How does an antibody grip a surface crowded with charges of both signs? The site on this bacterial acyl-CoA thioester hydrolase is built largely from strands, where arginines and glutamates sit close together, so a side chain that suits one neighbor may repel the next.

The target's sequence: MSVHRVRGVVAFHETDASGLYHYTNALKWAENAEHVLYRSVGLPVAGFPRRTVRASFERPLADGAEYVVELRVEALGNTSITYGWRILEAEHVAVSGAHTVVHLDDSGKPCRVPDVLRAVLRDLMDDPA

The starting antibody Fv: VH: QVQLQESGPGLVAPSQSLSITCTVSGFSLTRYDVNWVRQPPGKGLEWLGMIRSDGSTAYNSALKSRLSISKDNSKSQVFLKMNSLHTDDTARYYCARGTFASLNYWGQGTTLTVSS VL: DIVLTQSPASLSASVGETVTITCRASGNIGFNLAWYQQKQGKSPQLLVYSADRLADGVPSRFSGSGSGTQYSLKINSLQPEDFGSYYCQHLYSYPYTFGGGTKLEIK

In silico complex, binder last:
Amino acid sequence: MSVHRVRGVVAFHETDASGLYHYTNALKWAENAEHVLYRSVGLPVAGFPRRTVRASFERPLADGAEYVVELRVEALGNTSITYGWRILEAEHVAVSGAHTVVHLDDSGKPCRVPDVLRAVLRDLMDDPA
Amino acid sequence: QVQLQESGPGLVAPSQSLSITCTVSGFSLTRYDVNWVRQPPGKGLEWLGMIRSDGSTAYNSALKSRLSISKDNSKSQVFLKMNSLHTDDTARYYCARGTFASLNYWGQGTTLTVSS
Amino acid sequence: DIVLTQSPASLSASVGETVTITCRASGNIGFNLAWYQQKQGKSPQLLVYSADRLADGVPSRFSGSGSGTQYSLKINSLQPEDFGSYYCQHLYSYPYTFGGGTKLEIK
Repeated sequence: MSVHRVRGVVAFHETDASGLYHYTNALKWAENAEHVLYRSVGLPVAGFPRRTVRASFERPLADGAEYVVELRVEALGNTSITYGWRILEAEHVAVSGAHTVVHLDDSGKPCRVPDVLRAVLRDLMDDPA
Repeated sequence: QVQLQESGPGLVAPSQSLSITCTVSGFSLTRYDVNWVRQPPGKGLEWLGMIRSDGSTAYNSALKSRLSISKDNSKSQVFLKMNSLHTDDTARYYCARGTFASLNYWGQGTTLTVSS
Repeated sequence: DIVLTQSPASLSASVGETVTITCRASGNIGFNLAWYQQKQGKSPQLLVYSADRLADGVPSRFSGSGSGTQYSLKINSLQPEDFGSYYCQHLYSYPYTFGGGTKLEIK
């Protein structure tokens, strides 16, 4: 199974008064990694709202910390995608999680995940068909 | 089909070096990580280390001074090398493809016996 | 290093029973835990990943649960083919250690 990796650095504005990242930024970093996939096939990032989110916050990250988001596809449905992800600082998991998105058409109704995206997503699944 | 197959010398004397080859098919080593795991006779599983798709490695700290993992992407081969063998290194050696979540494809394993 | 302690070390049960195997981590590993089945003479096979996600093709009578430091593998309605050894593994930090294993024997 292929893993999609996106590197980043904690920005000062992503921290709170403790000097550590506010935990909600982990969800944004995972979403940004997902958006890289959509842009790679020329799709807009809009139209994929979150349906569910799960996260476990294992370690804090300070301003300037270098991290890697690792993203994979746990499930690919007709209109939905479930991503599993983690955020690493060096060799340690700082955050682990998963989220499910639904693809919507312009009128806000669920519709089929585009075939051009399905090809990329299958490469990120454990057992592509 | 995703497949991994280990091959090695079978029997080695103590203090010598081991080289085991994991030959993979059905996937590219430029896209997937490969792990090494061993199992002594009648005992549990021990993680030895891994090589990532980008060629970076990580090792079990207890064995790090004796282990080296490398690969040849064009030949679809991953290599486990271990120096200064002891009889305690007698085990079945597996290569496994995995993600950050699990090891979901395993080879059949190859047995190494370290005996004088 | 994170140590995984499995219990029980061995277990005997009858077909149709429900069994639970536990794995305790020496430190918080979140969801970063997998369960494997190994039948005698065979390679390990993945059952559960990310603590509670069932791998493709695994019967629904298997389930995983837990987070933090406490994890369980549950097998409902035990079948004759379920005998063998079971291992947990964490993928939180290197080394990615395994538990000591649980041998399940079917009466």

Every structure and binding effect here is a model's prediction, not an experimental finding. Heavy and light chain residues carry H: and L:, target residues have no prefix, and numbering is sequential along each chain. Each mutant is built on and compared with the template, the best design so far.

Introduce L:G30V+L:N32Y and what you get is a steep decline in predicted binding. The original residues only graze the target, L:G30 at S56 and E58, and L:N32 at E58, V93 and S96. The mutant has no reliable pose; added bulk at either position may be responsible.

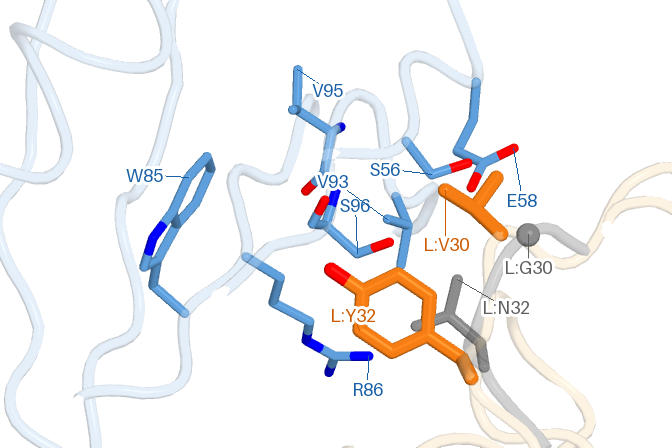
L:G30V+L:N32Y overlaid on the template's pose near S56, E58, V93 and S96, with old side chains gray, new ones orange and target residues blue. Throughout, dashed lines are the polar contacts of just the one model drawn; the discussion ignores those that don't recur across predictions.

With H:D54Y in place, the antibody is expected to bind far worse. The aspartate only brushes R7, and the model cannot place the tyrosine mutant with confidence. Lost charge attraction could matter, but so light a contact hardly explains the drop.

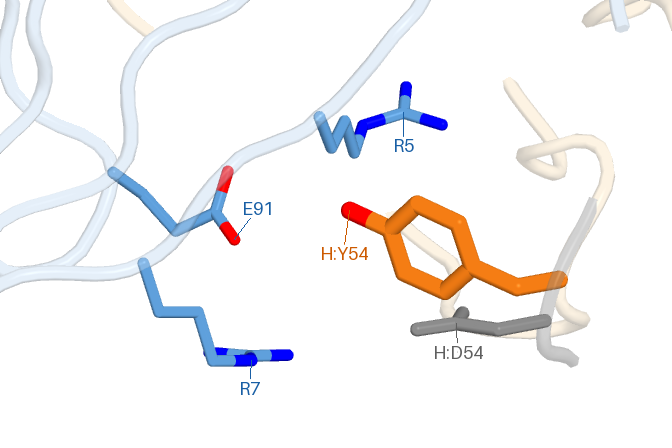
H:D54Y with R5, R7 and E91.

With the template as the baseline, H:T99S+L:S50F lowers predicted affinity. H:T99 rests against M1 and V3, while L:S50 has a backbone hydrogen bond with R54. Removing a methyl group could loosen the first contact and adding a ring could crowd the second, but the resulting pose is too uncertain to tell.

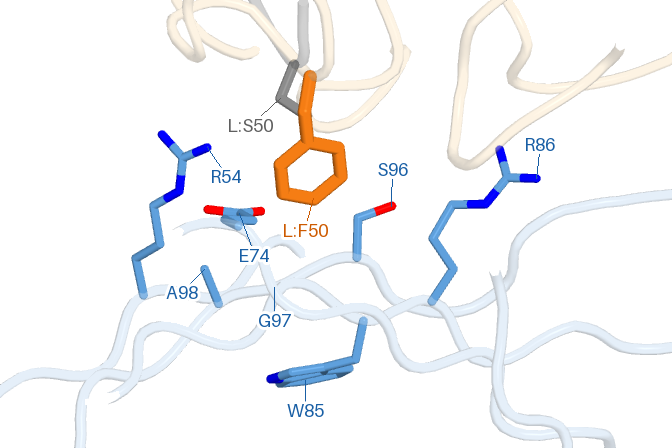
L:S50F with R54, E74 and S96.

Here H:R31T weakens modelled binding. The arginine lies against D123 and forms a salt bridge with it. Short, neutral threonine cannot replace that pairing, which may be why no dependable pose emerges.

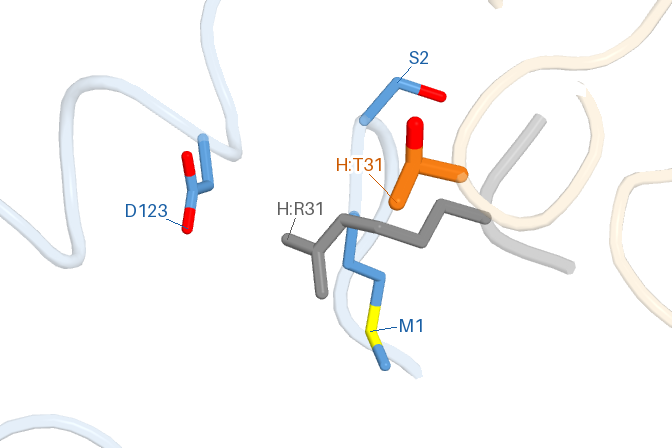
H:R31T with M1, S2 and D123.

Introduce L:F31Y+L:N32K and predicted binding falls sharply. L:F31 lies across R54 and S56, with L:N32 at the edge of contact. The pair adds a hydroxyl and a long, positive side chain near target arginines; either could be behind the mutant's unresolved placement.

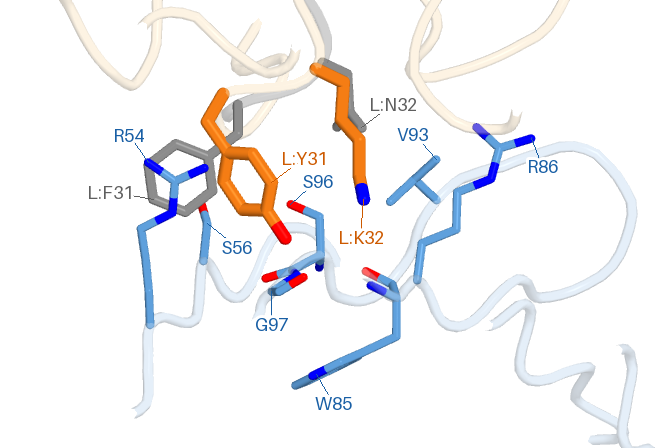
L:F31Y+L:N32K overlaid on the template's pose near R54, S56, R86 and V93.

With L:Y49E+L:S50E, the model expects poorer binding. The template sets L:Y49 against R72 and E74, and L:S50 beside R54. Two glutamates might attract the arginines, but could also repel E74 or each other. Without a trustworthy pose, neither mutation can be singled out.

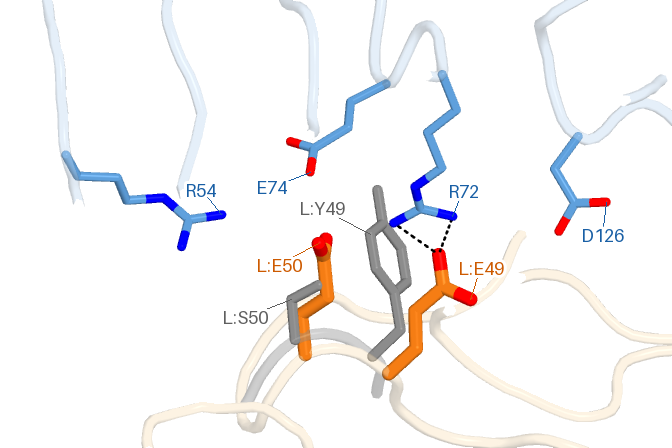
L:Y49E+L:S50E with R54, R72, E74 and D126.

Against the template, L:R53Y reduces computed affinity. L:R53 makes a salt bridge with E74 while sitting close to the similarly charged R54. Tyrosine removes both attraction and repulsion, and the pose becomes uncertain, suggesting that the bridge is worth its awkward neighbor.

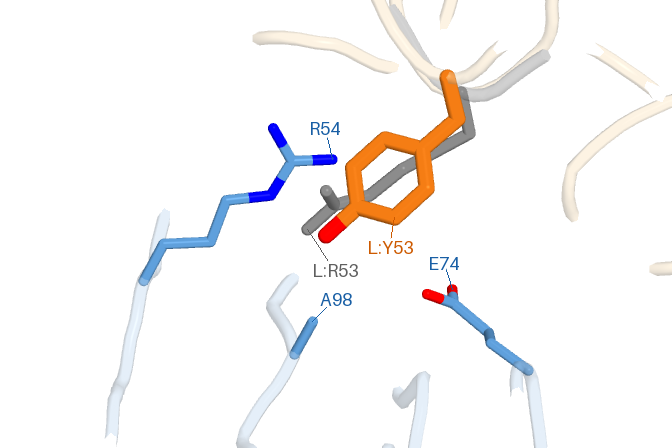
L:R53Y with R54, E74 and A98.

Here H:Y32F+L:D56K raises predicted binding, and the mutant becomes the template. H:Y32 touched M1 and S2; phenylalanine keeps the S2 contact. L:D56 sat near another acid, D127, whereas lysine just skims D127, P128 and A129. Relief of that repulsion is a plausible explanation, though the two mutations are never tested apart.

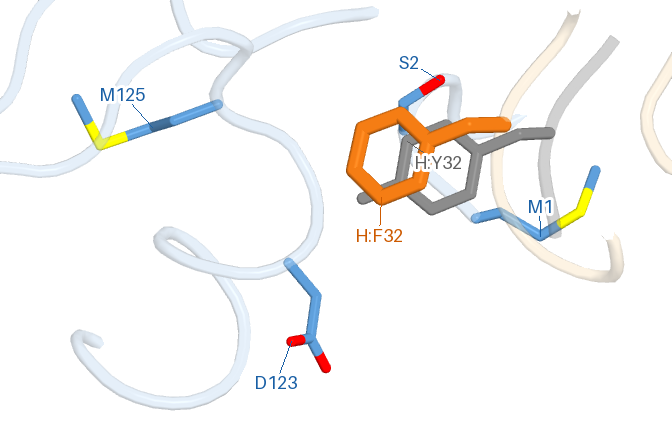
H:Y32F with M1, S2, D123 and M125.

Introduce H:A101G and the result is a large predicted loss of binding. Alanine's methyl group nestles against R72. Glycine removes it and makes the CDR-H3 backbone more flexible, either of which might explain why the model finds no convincing pose.

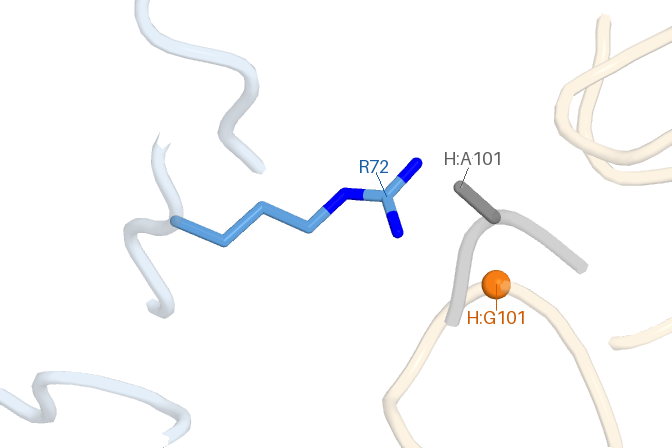
H:A101G with R72.

Carrying H:R97K+L:R53H, the antibody is predicted to bind much less well. H:R97 hydrogen-bonds to the backbone of D126, and L:R53 both lies against E74 and pairs with its charge. Lysine is shorter than arginine and histidine is mostly neutral, so both interactions may suffer, but no reliable pose shows which does.

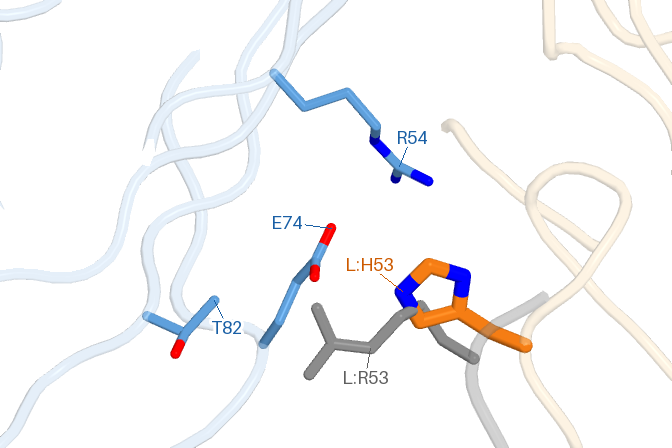
L:R53H with R54, E74 and T82.

Relative to the template, L:Y96R sharply lowers modelled affinity. The tyrosine, hydrogen-bonded to R86 in the starting design, now meets it only lightly. The mutant's placement is uncertain, but an arginine here would probably bring two positive charges together.

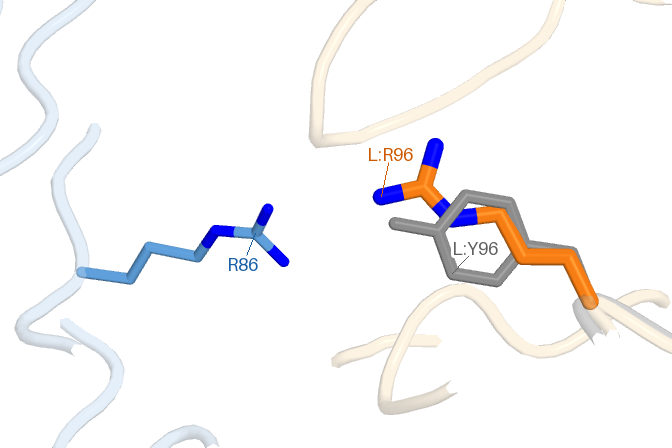
L:Y96R overlaid on the template's pose beside R86.

Here L:Y92S strengthens predicted binding and is carried forward. Tyrosine pressed against E58 and V93, which serine scarcely reaches. Elsewhere, H:R97 gains a salt bridge with D127 and H:Y105 settles against the same residue, while packing is lost between H:T99 and V3, H:A101 and R72, and L:R53 and E74. The smaller side chain may let the whole Fv seat differently.

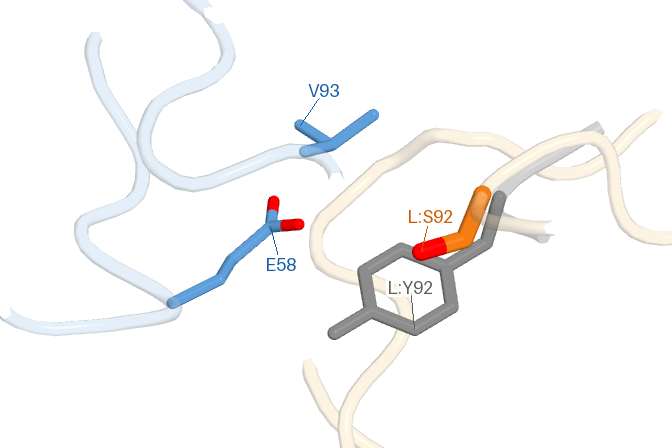
L:Y92S with E58 and V93.

Introduce H:F100D and computed binding drops steeply. The phenylalanine contacts V3, E70, R72, G84, W85 and R86, a broad footing on the target's strands. Aspartate gives up the ring and brings negative charge near E70, and the pose is no longer dependable. Nearby arginines apparently cannot make up for the lost packing.

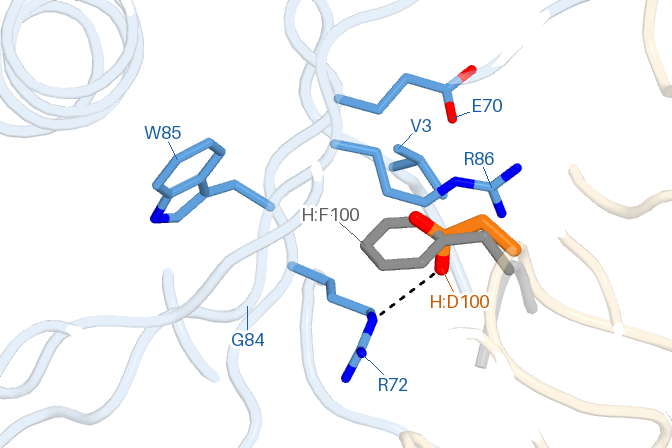
H:F100D with V3, E70, R72, G84, W85 and R86.

With L:Y49D, the antibody is expected to bind far better, making this the new template. At this framework position, tyrosine leaned on E74; aspartate forms a salt bridge with R72, despite sitting near D126. L:S50 gains a hydrogen bond to R72, and H:F100 a backbone hydrogen bond with R86. In exchange, L:R53 comes close to R72's positive charge, L:F31 leaves S96 and G97, and L:N32 loses its hydrogen bond to S96.

The new bonds to R72 probably outweigh those costs. The earlier glutamate at this position was longer, came with L:S50E and sat in a different template, so negative charge alone may not be enough.

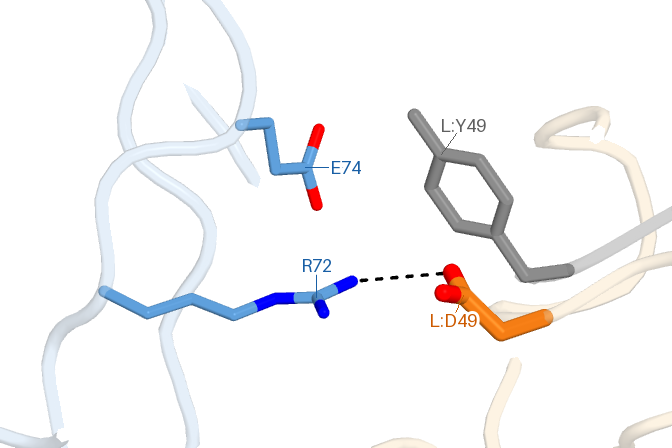
L:Y49D with R72 and E74.

Measured against this template, H:R97M greatly lowers predicted affinity. Arginine's hydrogen bond to the D126 backbone gives way to methionine packing against P128, which H:F27 and H:F32 also now touch. H:R31 loses its hydrogen bond to the D123 backbone, and H:R52 approaches the positive R5. The extra nonpolar contact seems a poor substitute for the polar anchors.

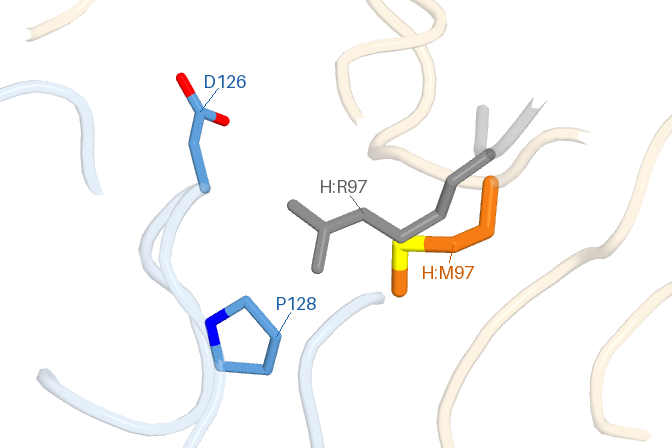
H:R97M with D126 and P128.

The best design overall combines H:Y32F+L:D56K+L:Y92S+L:Y49D. It has a confidently modelled interface and is predicted to bind far better than the start.

Its sequence: VH: QVQLQESGPGLVAPSQSLSITCTVSGFSLTRFDVNWVRQPPGKGLEWLGMIRSDGSTAYNSALKSRLSISKDNSKSQVFLKMNSLHTDDTARYYCARGTFASLNYWGQGTTLTVSS VL: DIVLTQSPASLSASVGETVTITCRASGNIGFNLAWYQQKQGKSPQLLVDSADRLAKGVPSRFSGSGSGTQYSLKINSLQPEDFGSYYCQHLSSYPYTFGGGTKLEIK

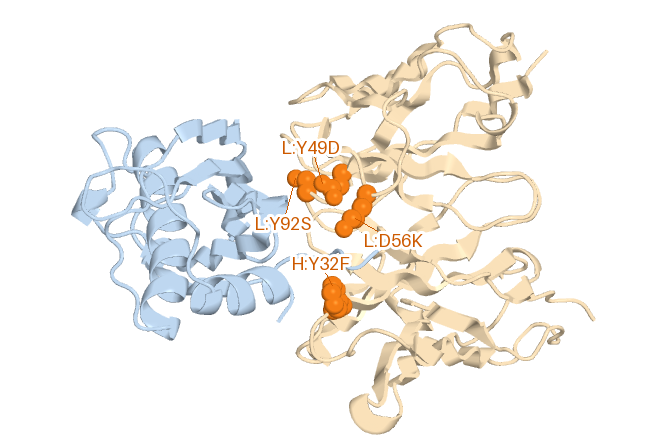
The final complex, with the target pale blue, the antibody pale orange and side chains that differ from the start shown as orange spheres.

For this target, the predictions favor an aromatic anchor surrounded by carefully placed charges. H:F100 supplies the ring against V3, E70, R72, W85 and R86, with alanine preferred to glycine next door. L:D49 offers R72 a short acid, supported by a hydrogen bond from L:S50, while L:D52 pairs with R54 and L:F31 covers R54 through S56. Arginines suit H:R31, H:R97 and L:R53, which in the final model reach the backbones of D123, D126 and E74. Small L:S92 is preferred to tyrosine and ends up sharing a backbone hydrogen bond with V93. H:F32 and L:K56 are supported only as a pair.

The predictions argue against replacing those three arginines, trading the H:F100 ring for an acid, swapping H:D54 for tyrosine or putting a positive charge in place of L:Y96 beside R86. Enlarging L:G30, L:N32 or L:S50 also calls for caution, though that evidence comes entirely from paired mutations.